Side-chain substitutions in a minibinder against a split barrel protein

The surface covered by this binder combines a stretch of beta sheet with a neighbouring short helix and its flanking loops, and it mixes aromatic, aliphatic and polar side chains. It belongs to the general stress protein FMN-binding split barrel domain-containing protein from Acidobacteriota.

Target sequence: MEQRDRIFGMLRTCGTVMLVTSSAEGRLEGRPMQVVEIDDRTGNIWFLTGRDSRKVHEVAGHAQVALVCQDERNAYLSVSGVGMVVHEPARVREVWRESFRVWFPDGPDDPNLRLLVVEPLTAEYWDTPGPGKVEYLSL

The starting design is a helical minibinder of 88 residues: MDEATKKLVTELGKNLGLSDKEIEELIKLLDKFYPGEDYQEIYQLAINGDKFAQKAVMFIMTRAIVEGGASFASPKVLRAYNYYKELF

Modelled complex:
């Protein structure tokens, strides 16, 4: 429980994480992704993206993903989980911030917007004084 | 562009390795492509310390340079542009 709260605190502090997905050929591919919400009850980690992006196609074909980041204290986090792409316009409006408009000029009602939800399963972190590991992060 | 926004852009532009002259040209590009009347909320959030809004400003700065065809689209500017455009 304390380790769970620490891991989600690290995700919030990082804000941006590397999302690692698999190509159809099995290649691991990573890109930065802005965390838009973490659901405290389920532990689910929410991202916003476009429906036609490569990461959406890759998650649809292979749901296992990783999230990795390093925070400002040089602590490192690795989360292994399952990704799913959903189309929930009401949720998009709930998490929308106006600064996202730079990436999505048509705003929160853009029909190409999708949510990418990661259900975390395991996590490891490396911090002073030493590493920790948590399994079954989702409630 | 107002003075508070110019100060922000100047500080962020120096982090991109831009000279004072290049920052002056960047400000002209921003006034043309991302004018304050349309982007005021984003600039204001960044001025007030919102870290993600600062990333958004970095994106429009680098996008203005790269997509605006400016001669000072250095490798550092290109790397920043490619990083920020991928955040979603």
């Amino acid at each position: 429980m304390e380790q769970r709260d620490r891991i989600f605190g690290m995700l919030r502090t990082c804000g941006t994480v590397m999302l690692v997905t698999s190509s159809a050929e099995g290649r691991l591919e990573g890109r930065p992704m802005q965390v838009v919400e973490i659901d405290d009850r389920t532990g689910n980690i929410w991202f916003l993206t476009g429906r036609d992006s490569r990461k959406v196609h890759e998650v649809a074909g292979h749901a296992q993903v990783a999230l990795v980041c390093q925070d400002e204290r040089n602590a490192y986090l690795s989360v292994s989980g399952v990704g799913m792409v959903v189309h929930e316009p009401a949720r998009v409006r709930e998490v929308w911030r106006e600064s996202f408009r730079v990436w999505f000029p048509d705003g929160p009602d853009d029909p190409n917007l999708r949510l990418l939800v990661v259900e975390p399963l395991t996590a490891e972190y490396w911090d002073t004084p030493g590493p920790g590991k948590v399994e079954y992060l989702s409630l | 562009m107002d003075e508070a926004t110019k100060k922000l852009v100047t500080e962020l532009g120096k982090n991109l390795g831009l000279s004072d002259k290049e920052i002056e040209e960047l400000i002209k590009l921003l006034d043309k492509f991302y004018p304050g009347e349309d982007y005021q909320e984003i600039y204001q959030l960044a001025i007030n310390g919102d870290k993600f809004a600062q990333k958004a400003v970095m994106f429009i700065m680098t996008r203005a340079i790269v997509e605006g065809g400016a001669s000072f689209a250095s490798p550092k500017v290109l790397r920043a542009y490619n990083y920020y455009k991928e955040l979603f």

On the target, the strands supply T16, R31 to Q34, V36 and L48 to G50. The short helix runs from E98 to W103, with R97, F104 and P105 in the adjoining loops. All structures and changes in binding described here are computed, and none has been checked by experiment. Each mutant carries one substitution and is compared with the working design, the best design up to that point.

K55I changes a lysine in the binder's fourth helix that hydrogen bonds to target T16. The mutant ranks far worse, and no reliable bound arrangement emerges for it. Isoleucine has no side-chain hydrogen bond donor, so the loss of this polar link to the sheet is a plausible cause.

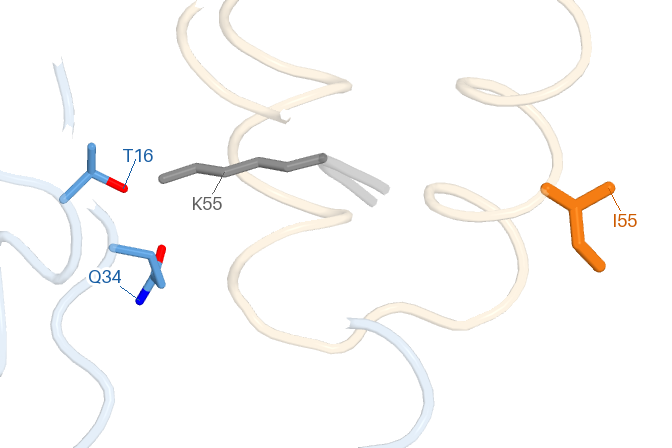
K55I laid onto the earlier design's pose near target T16 and Q34, with the old side chain gray, the new one orange and target residues blue. Throughout, dashed lines are the polar contacts of just the one model drawn; some don't hold up in repeat predictions, and the text doesn't count them.

F59V, one turn along the same helix, replaces a phenylalanine lying against target V102 and W103. Predicted affinity is far lower, and the binder cannot be placed with confidence. Valine is still hydrophobic, but it probably covers too little of the target helix.

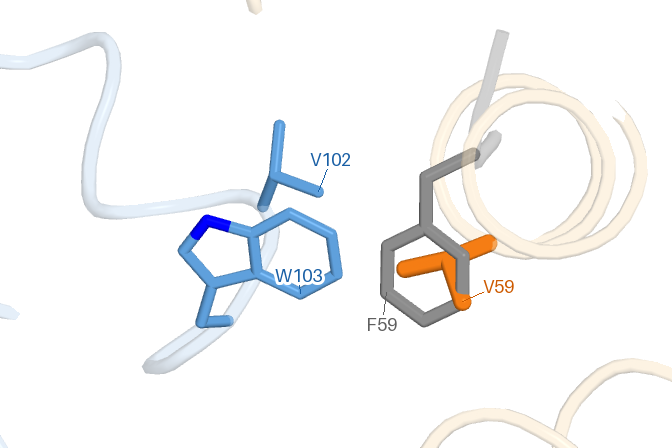
F59V beside target V102 and W103.

I60A shortens the next binder residue, which contacts target V102. This mutant is expected to be a stronger binder and becomes the working design. The alanine only grazes V102, but binder Y34 now meets that valine and binder I42 reaches target E98. Removing bulk may let the surrounding side chains settle closer.

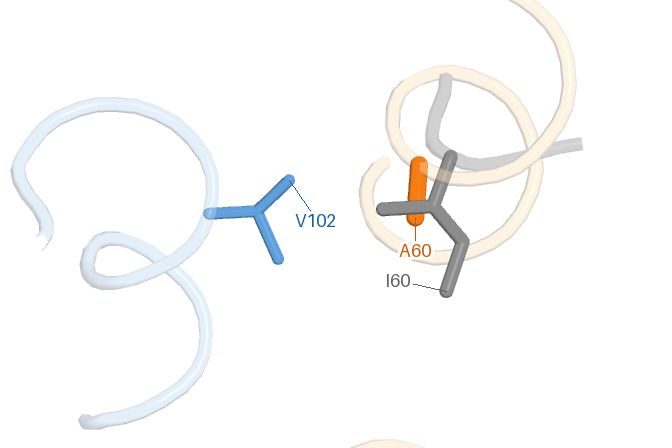
I60A beside target V102.

A56M lengthens a fourth-helix alanine that sits against target S99 and W103. The substitution is predicted to be severely damaging, and the modelling yields no dependable complex. The helices probably approach too closely here to admit methionine.

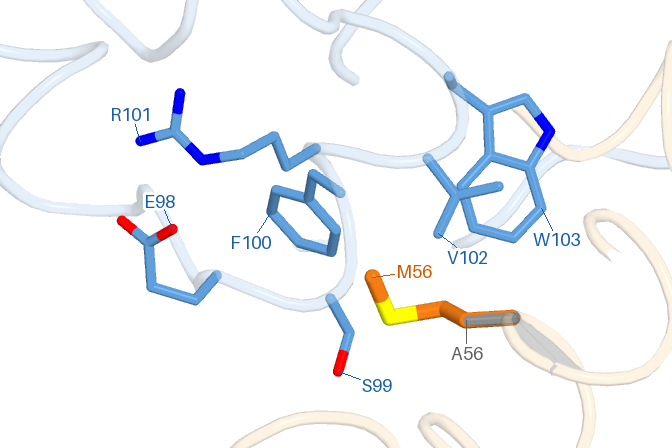
A56M laid onto the earlier design's pose, with target E98 through W103.

I42L moves the branch point of a third-helix side chain touching target E98 and S99. It is predicted to be tolerated, with no clear gain, so isoleucine stays. Leucine keeps S99 and gives up E98, while binder A60 draws closer to target V102. These small adjustments may cancel.

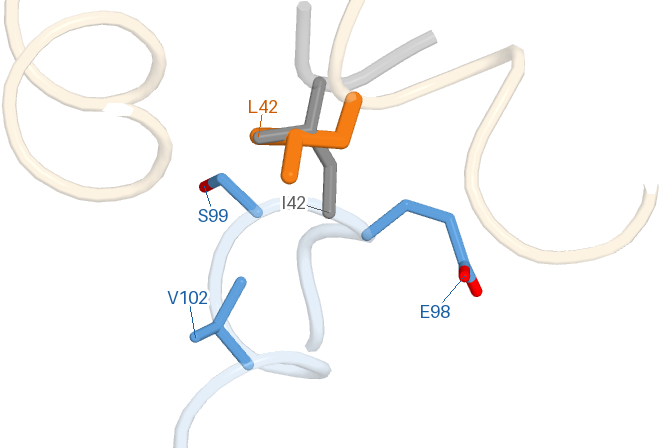
I42L with target E98, S99 and V102.

F88E alters the binder's C-terminal residue, whose ring nestles among target Q34, L48, F100, W103 and F104 while its backbone hydrogen bonds to target T49 and K55. The mutant is expected to be a much weaker binder, and its position on the target is uncertain. Glutamate would bring a charge into a largely nonpolar pocket, where shedding its water is likely to be costly.

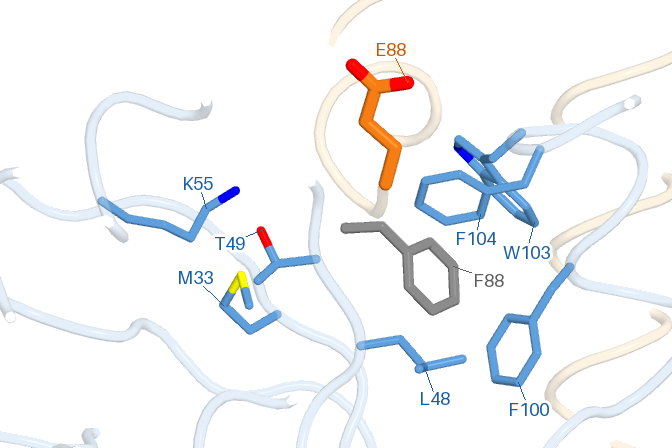
F88E with target residues including L48, F100, W103 and F104.

I42Y puts an aromatic ring in place of the binder isoleucine that meets target E98 and S99. It ranks worse. Tyrosine touches target S99 and V102, while binder Y39 loses its own contact with V102. The ring seems to displace a neighbour, a reminder that a new contact can cost an existing one.

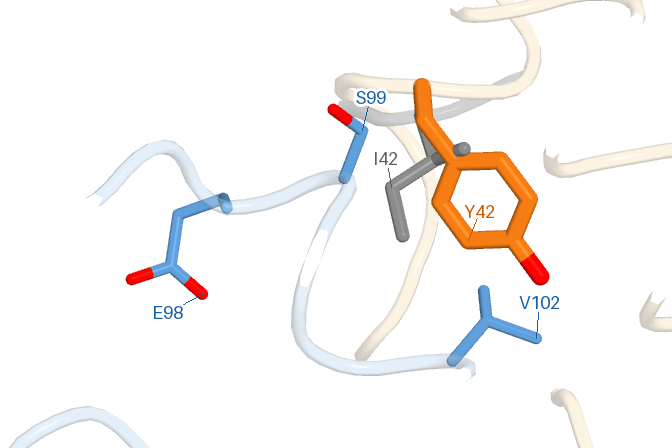
I42Y with target E98, S99 and V102.

F59V is now made in the design carrying I60A, again removing the ring that rests on target V102 and W103. Predicted affinity is lower. This time a complex can be modelled, and valine touches both residues. Binder A56 gains contact with V102 as binder Y34 loses it. Reaching the same partners with a smaller surface apparently does not make up for the ring.

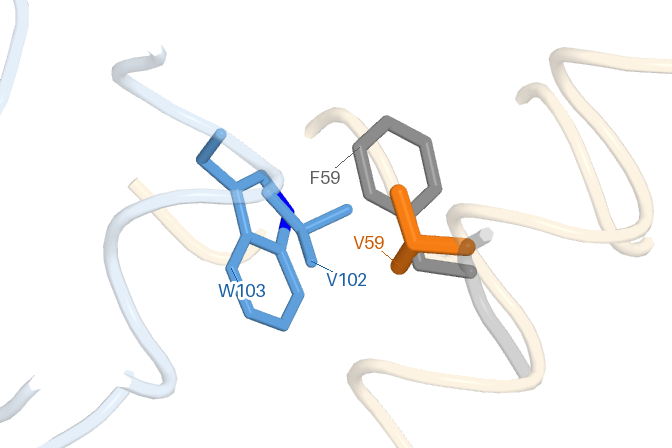
F59V in the I60A background, with target V102 and W103.

Y34M replaces a tyrosine in a binder loop that leans on target V102. The mutant ranks far worse. Methionine also reaches V102, so the contacts do not explain the drop. The rigid ring may support the loop in a way that a flexible chain cannot.

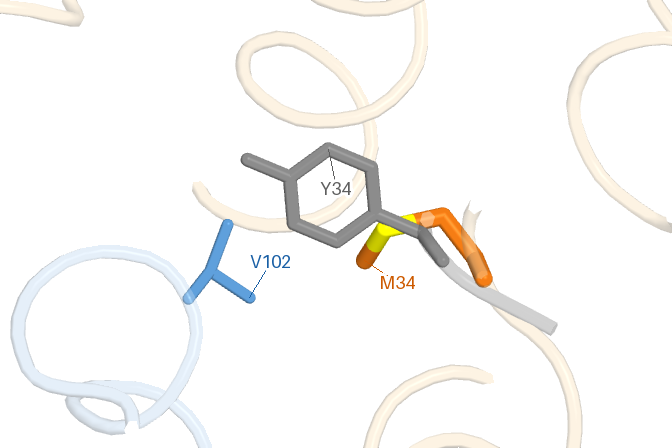
Y34M beside target V102.

F88W enlarges the binder's terminal ring in the pocket formed by target Q34, L48, F100, W103 and F104. The substitution is predicted to be damaging. Tryptophan retains the old contacts and adds target V36, and binder K55 gains a hydrogen bond to target Q34. However, binder R63 loses its hydrogen bond to the target V102 backbone, and binder Y83 and E86 leave target P32. Fitting the larger ring probably disturbs the rest of the interface.

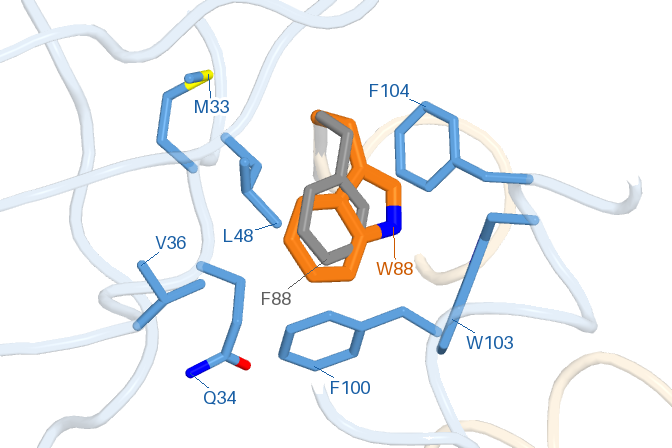
F88W with target residues including Q34, V36, L48, F100 and W103.

D38K reverses the charge of a residue in the binder's third helix that has no lasting contact with the target. Predicted affinity is higher, and D38K joins I60A in the working design. Lysine lies along target R101 and hydrogen bonds to the backbone of target P105. Although arginine is also positive, lysine's long hydrocarbon stem can rest against it while the amine points elsewhere, so added reach is the likely benefit.

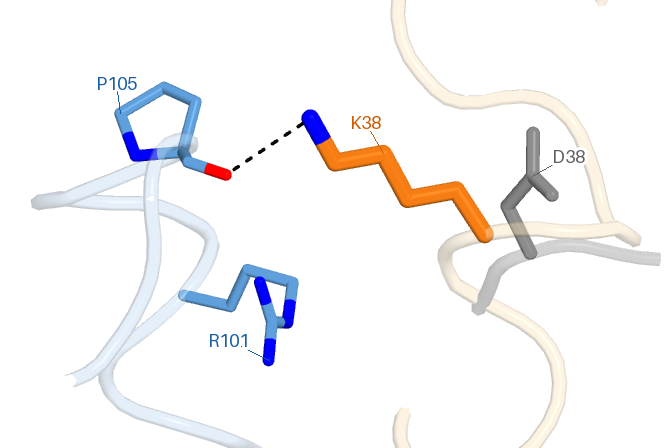
D38K with target R101 and P105.

L45M changes a third-helix leucine that only brushes target S99. The mutant ranks about the same and is not kept. Methionine makes no persistent target contact, which suggests that neither side chain contributes much to the interface.

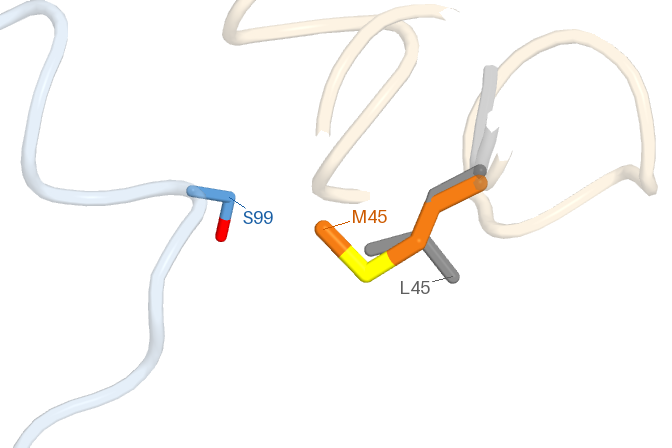
L45M near target S99.

L87K replaces a leucine in the binder's fifth helix that contacts target P32, M33 and W103 and forms a backbone-to-backbone hydrogen bond with target Q34. The mutant is expected to be a weaker binder. Lysine keeps that bond and W103, but trades P32 and M33 for target T16. Binder K55 loses its bond to T16, and binder Y83 parts from P32. The lysine probably suits this nonpolar patch poorly and may also repel binder K55.

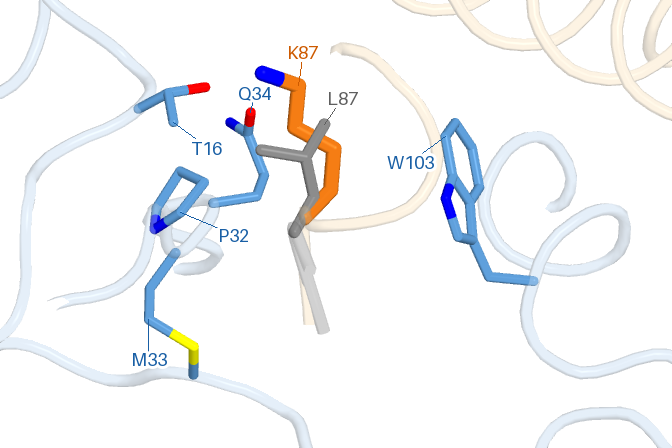
L87K with target T16, P32, M33, Q34 and W103.

N15E adds a negative charge to the binder's first helix, where the asparagine does not engage the target. Predicted affinity is essentially unchanged, and the working design keeps asparagine. Glutamate makes no contact either, presumably being too distant to matter.

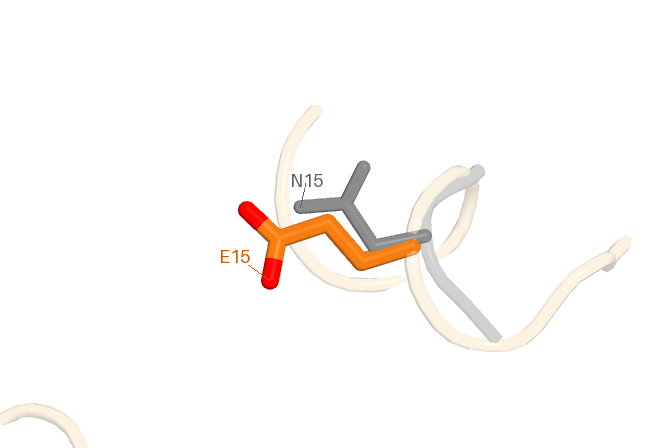
N15E, with no target residue near enough to draw.

E41N neutralizes a third-helix glutamate that touches the similarly charged target E98. The substitution is predicted to be tolerated, ranking about level, and is not carried forward. Asparagine hardly reaches E98, and binder A56 loses contact with target S99. Any relief from repulsion may be offset by looser packing.

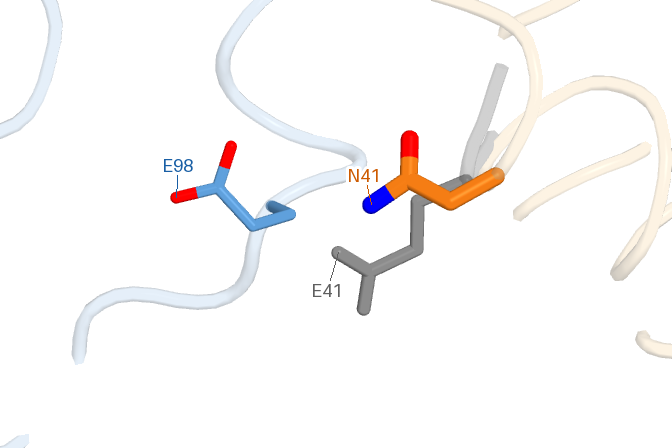
E41N beside target E98.

F52V removes a ring in the binder's fourth helix that contacts target Q34, S99, F100 and W103. It is predicted to be advantageous and enters the working design alongside I60A and D38K. Valine keeps F100, gives up the others and picks up target R97. The contacts alone do not account for the gain, but the ring may have been crowding the interface.

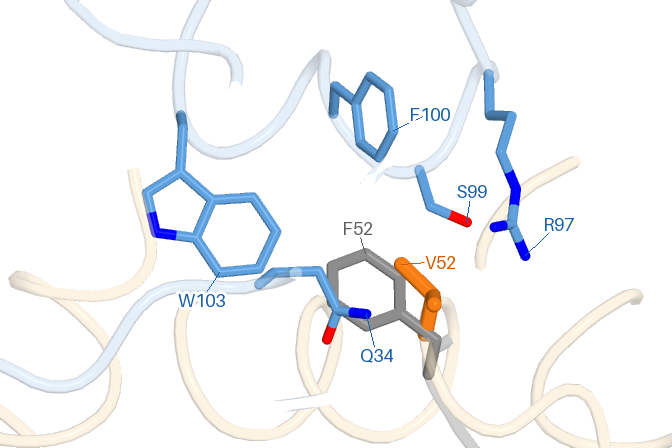
F52V with target Q34, R97, S99, F100 and W103.

F88R puts a positive side chain in place of the binder's terminal ring among target Q34, L48, F100, W103 and F104. The mutant ranks far worse. Arginine retains W103, F104 and the backbone bond to target K55, but loses Q34, L48, F100 and the bond to target T49. Binder L87 now touches target T16 and loses its backbone pairing with Q34. As with glutamate, a charged group seems ill suited to this pocket.

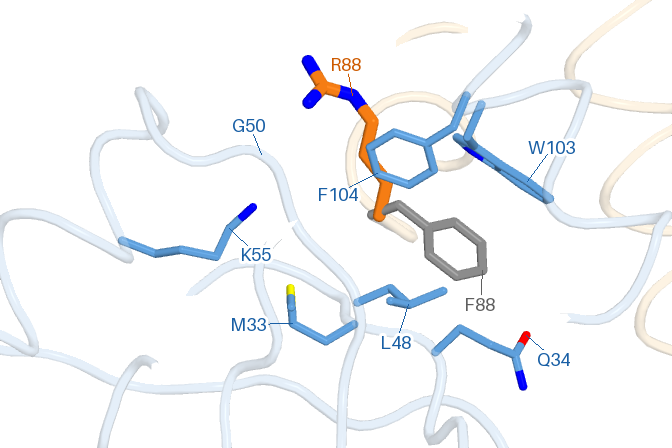
F88R with target residues including Q34, L48, K55, W103 and F104.

A56N introduces an amide where the binder's alanine now meets target S99, V102 and W103. Predicted affinity is much lower. The binder shifts on the target, asparagine touches only W103, and binder E41 and I42 pull away from target E98. Since nonpolar methionine also fares badly here, size is the likeliest common cause.

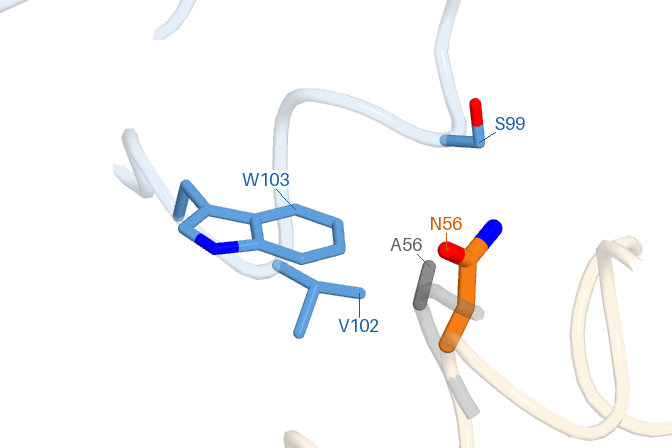
A56N with target S99, V102 and W103.

The best design overall carries D38K, F52V and I60A. It ranks far better than the starting design, and its interface is predicted with confidence.

Final sequence: MDEATKKLVTELGKNLGLSDKEIEELIKLLDKFYPGEKYQEIYQLAINGDKVAQKAVMFAMTRAIVEGGASFASPKVLRAYNYYKELF

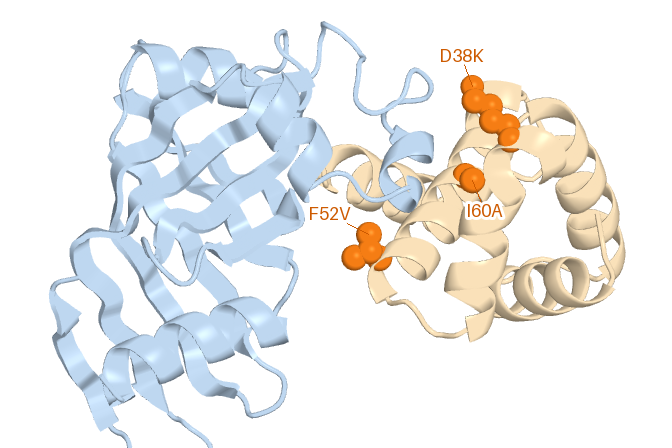
The final complex, with the target pale blue, the binder pale orange and the side chains that differ from the start shown as orange spheres.

The predictions favor a binder that grips both the target's sheet and its short helix. Phenylalanine at binder position 88 suits the pocket lined by target L48, F100, W103 and F104, where tryptophan does worse and either charge far worse. Along the sheet, they favor leucine at binder position 87 against target P32 and M33, and lysine at binder position 55, which hydrogen bonds to target T16 and Q34 in the final model. Over the helix, they favor the aromatic rings of binder F59 and Y34 around target V102, with binder K38 reaching target R101 and the P105 backbone.

Between these anchors, the predictions favor compact binder side chains: valine at 52, alanine at 56 and 60, and isoleucine or leucine at 42. Binder positions 15, 41 and 45 are indifferent to the substitutions tried. The changes to avoid are added bulk at 42 or 56, charged side chains at 87 or 88, and loss of the lysine at 55 or the rings at 34 and 59.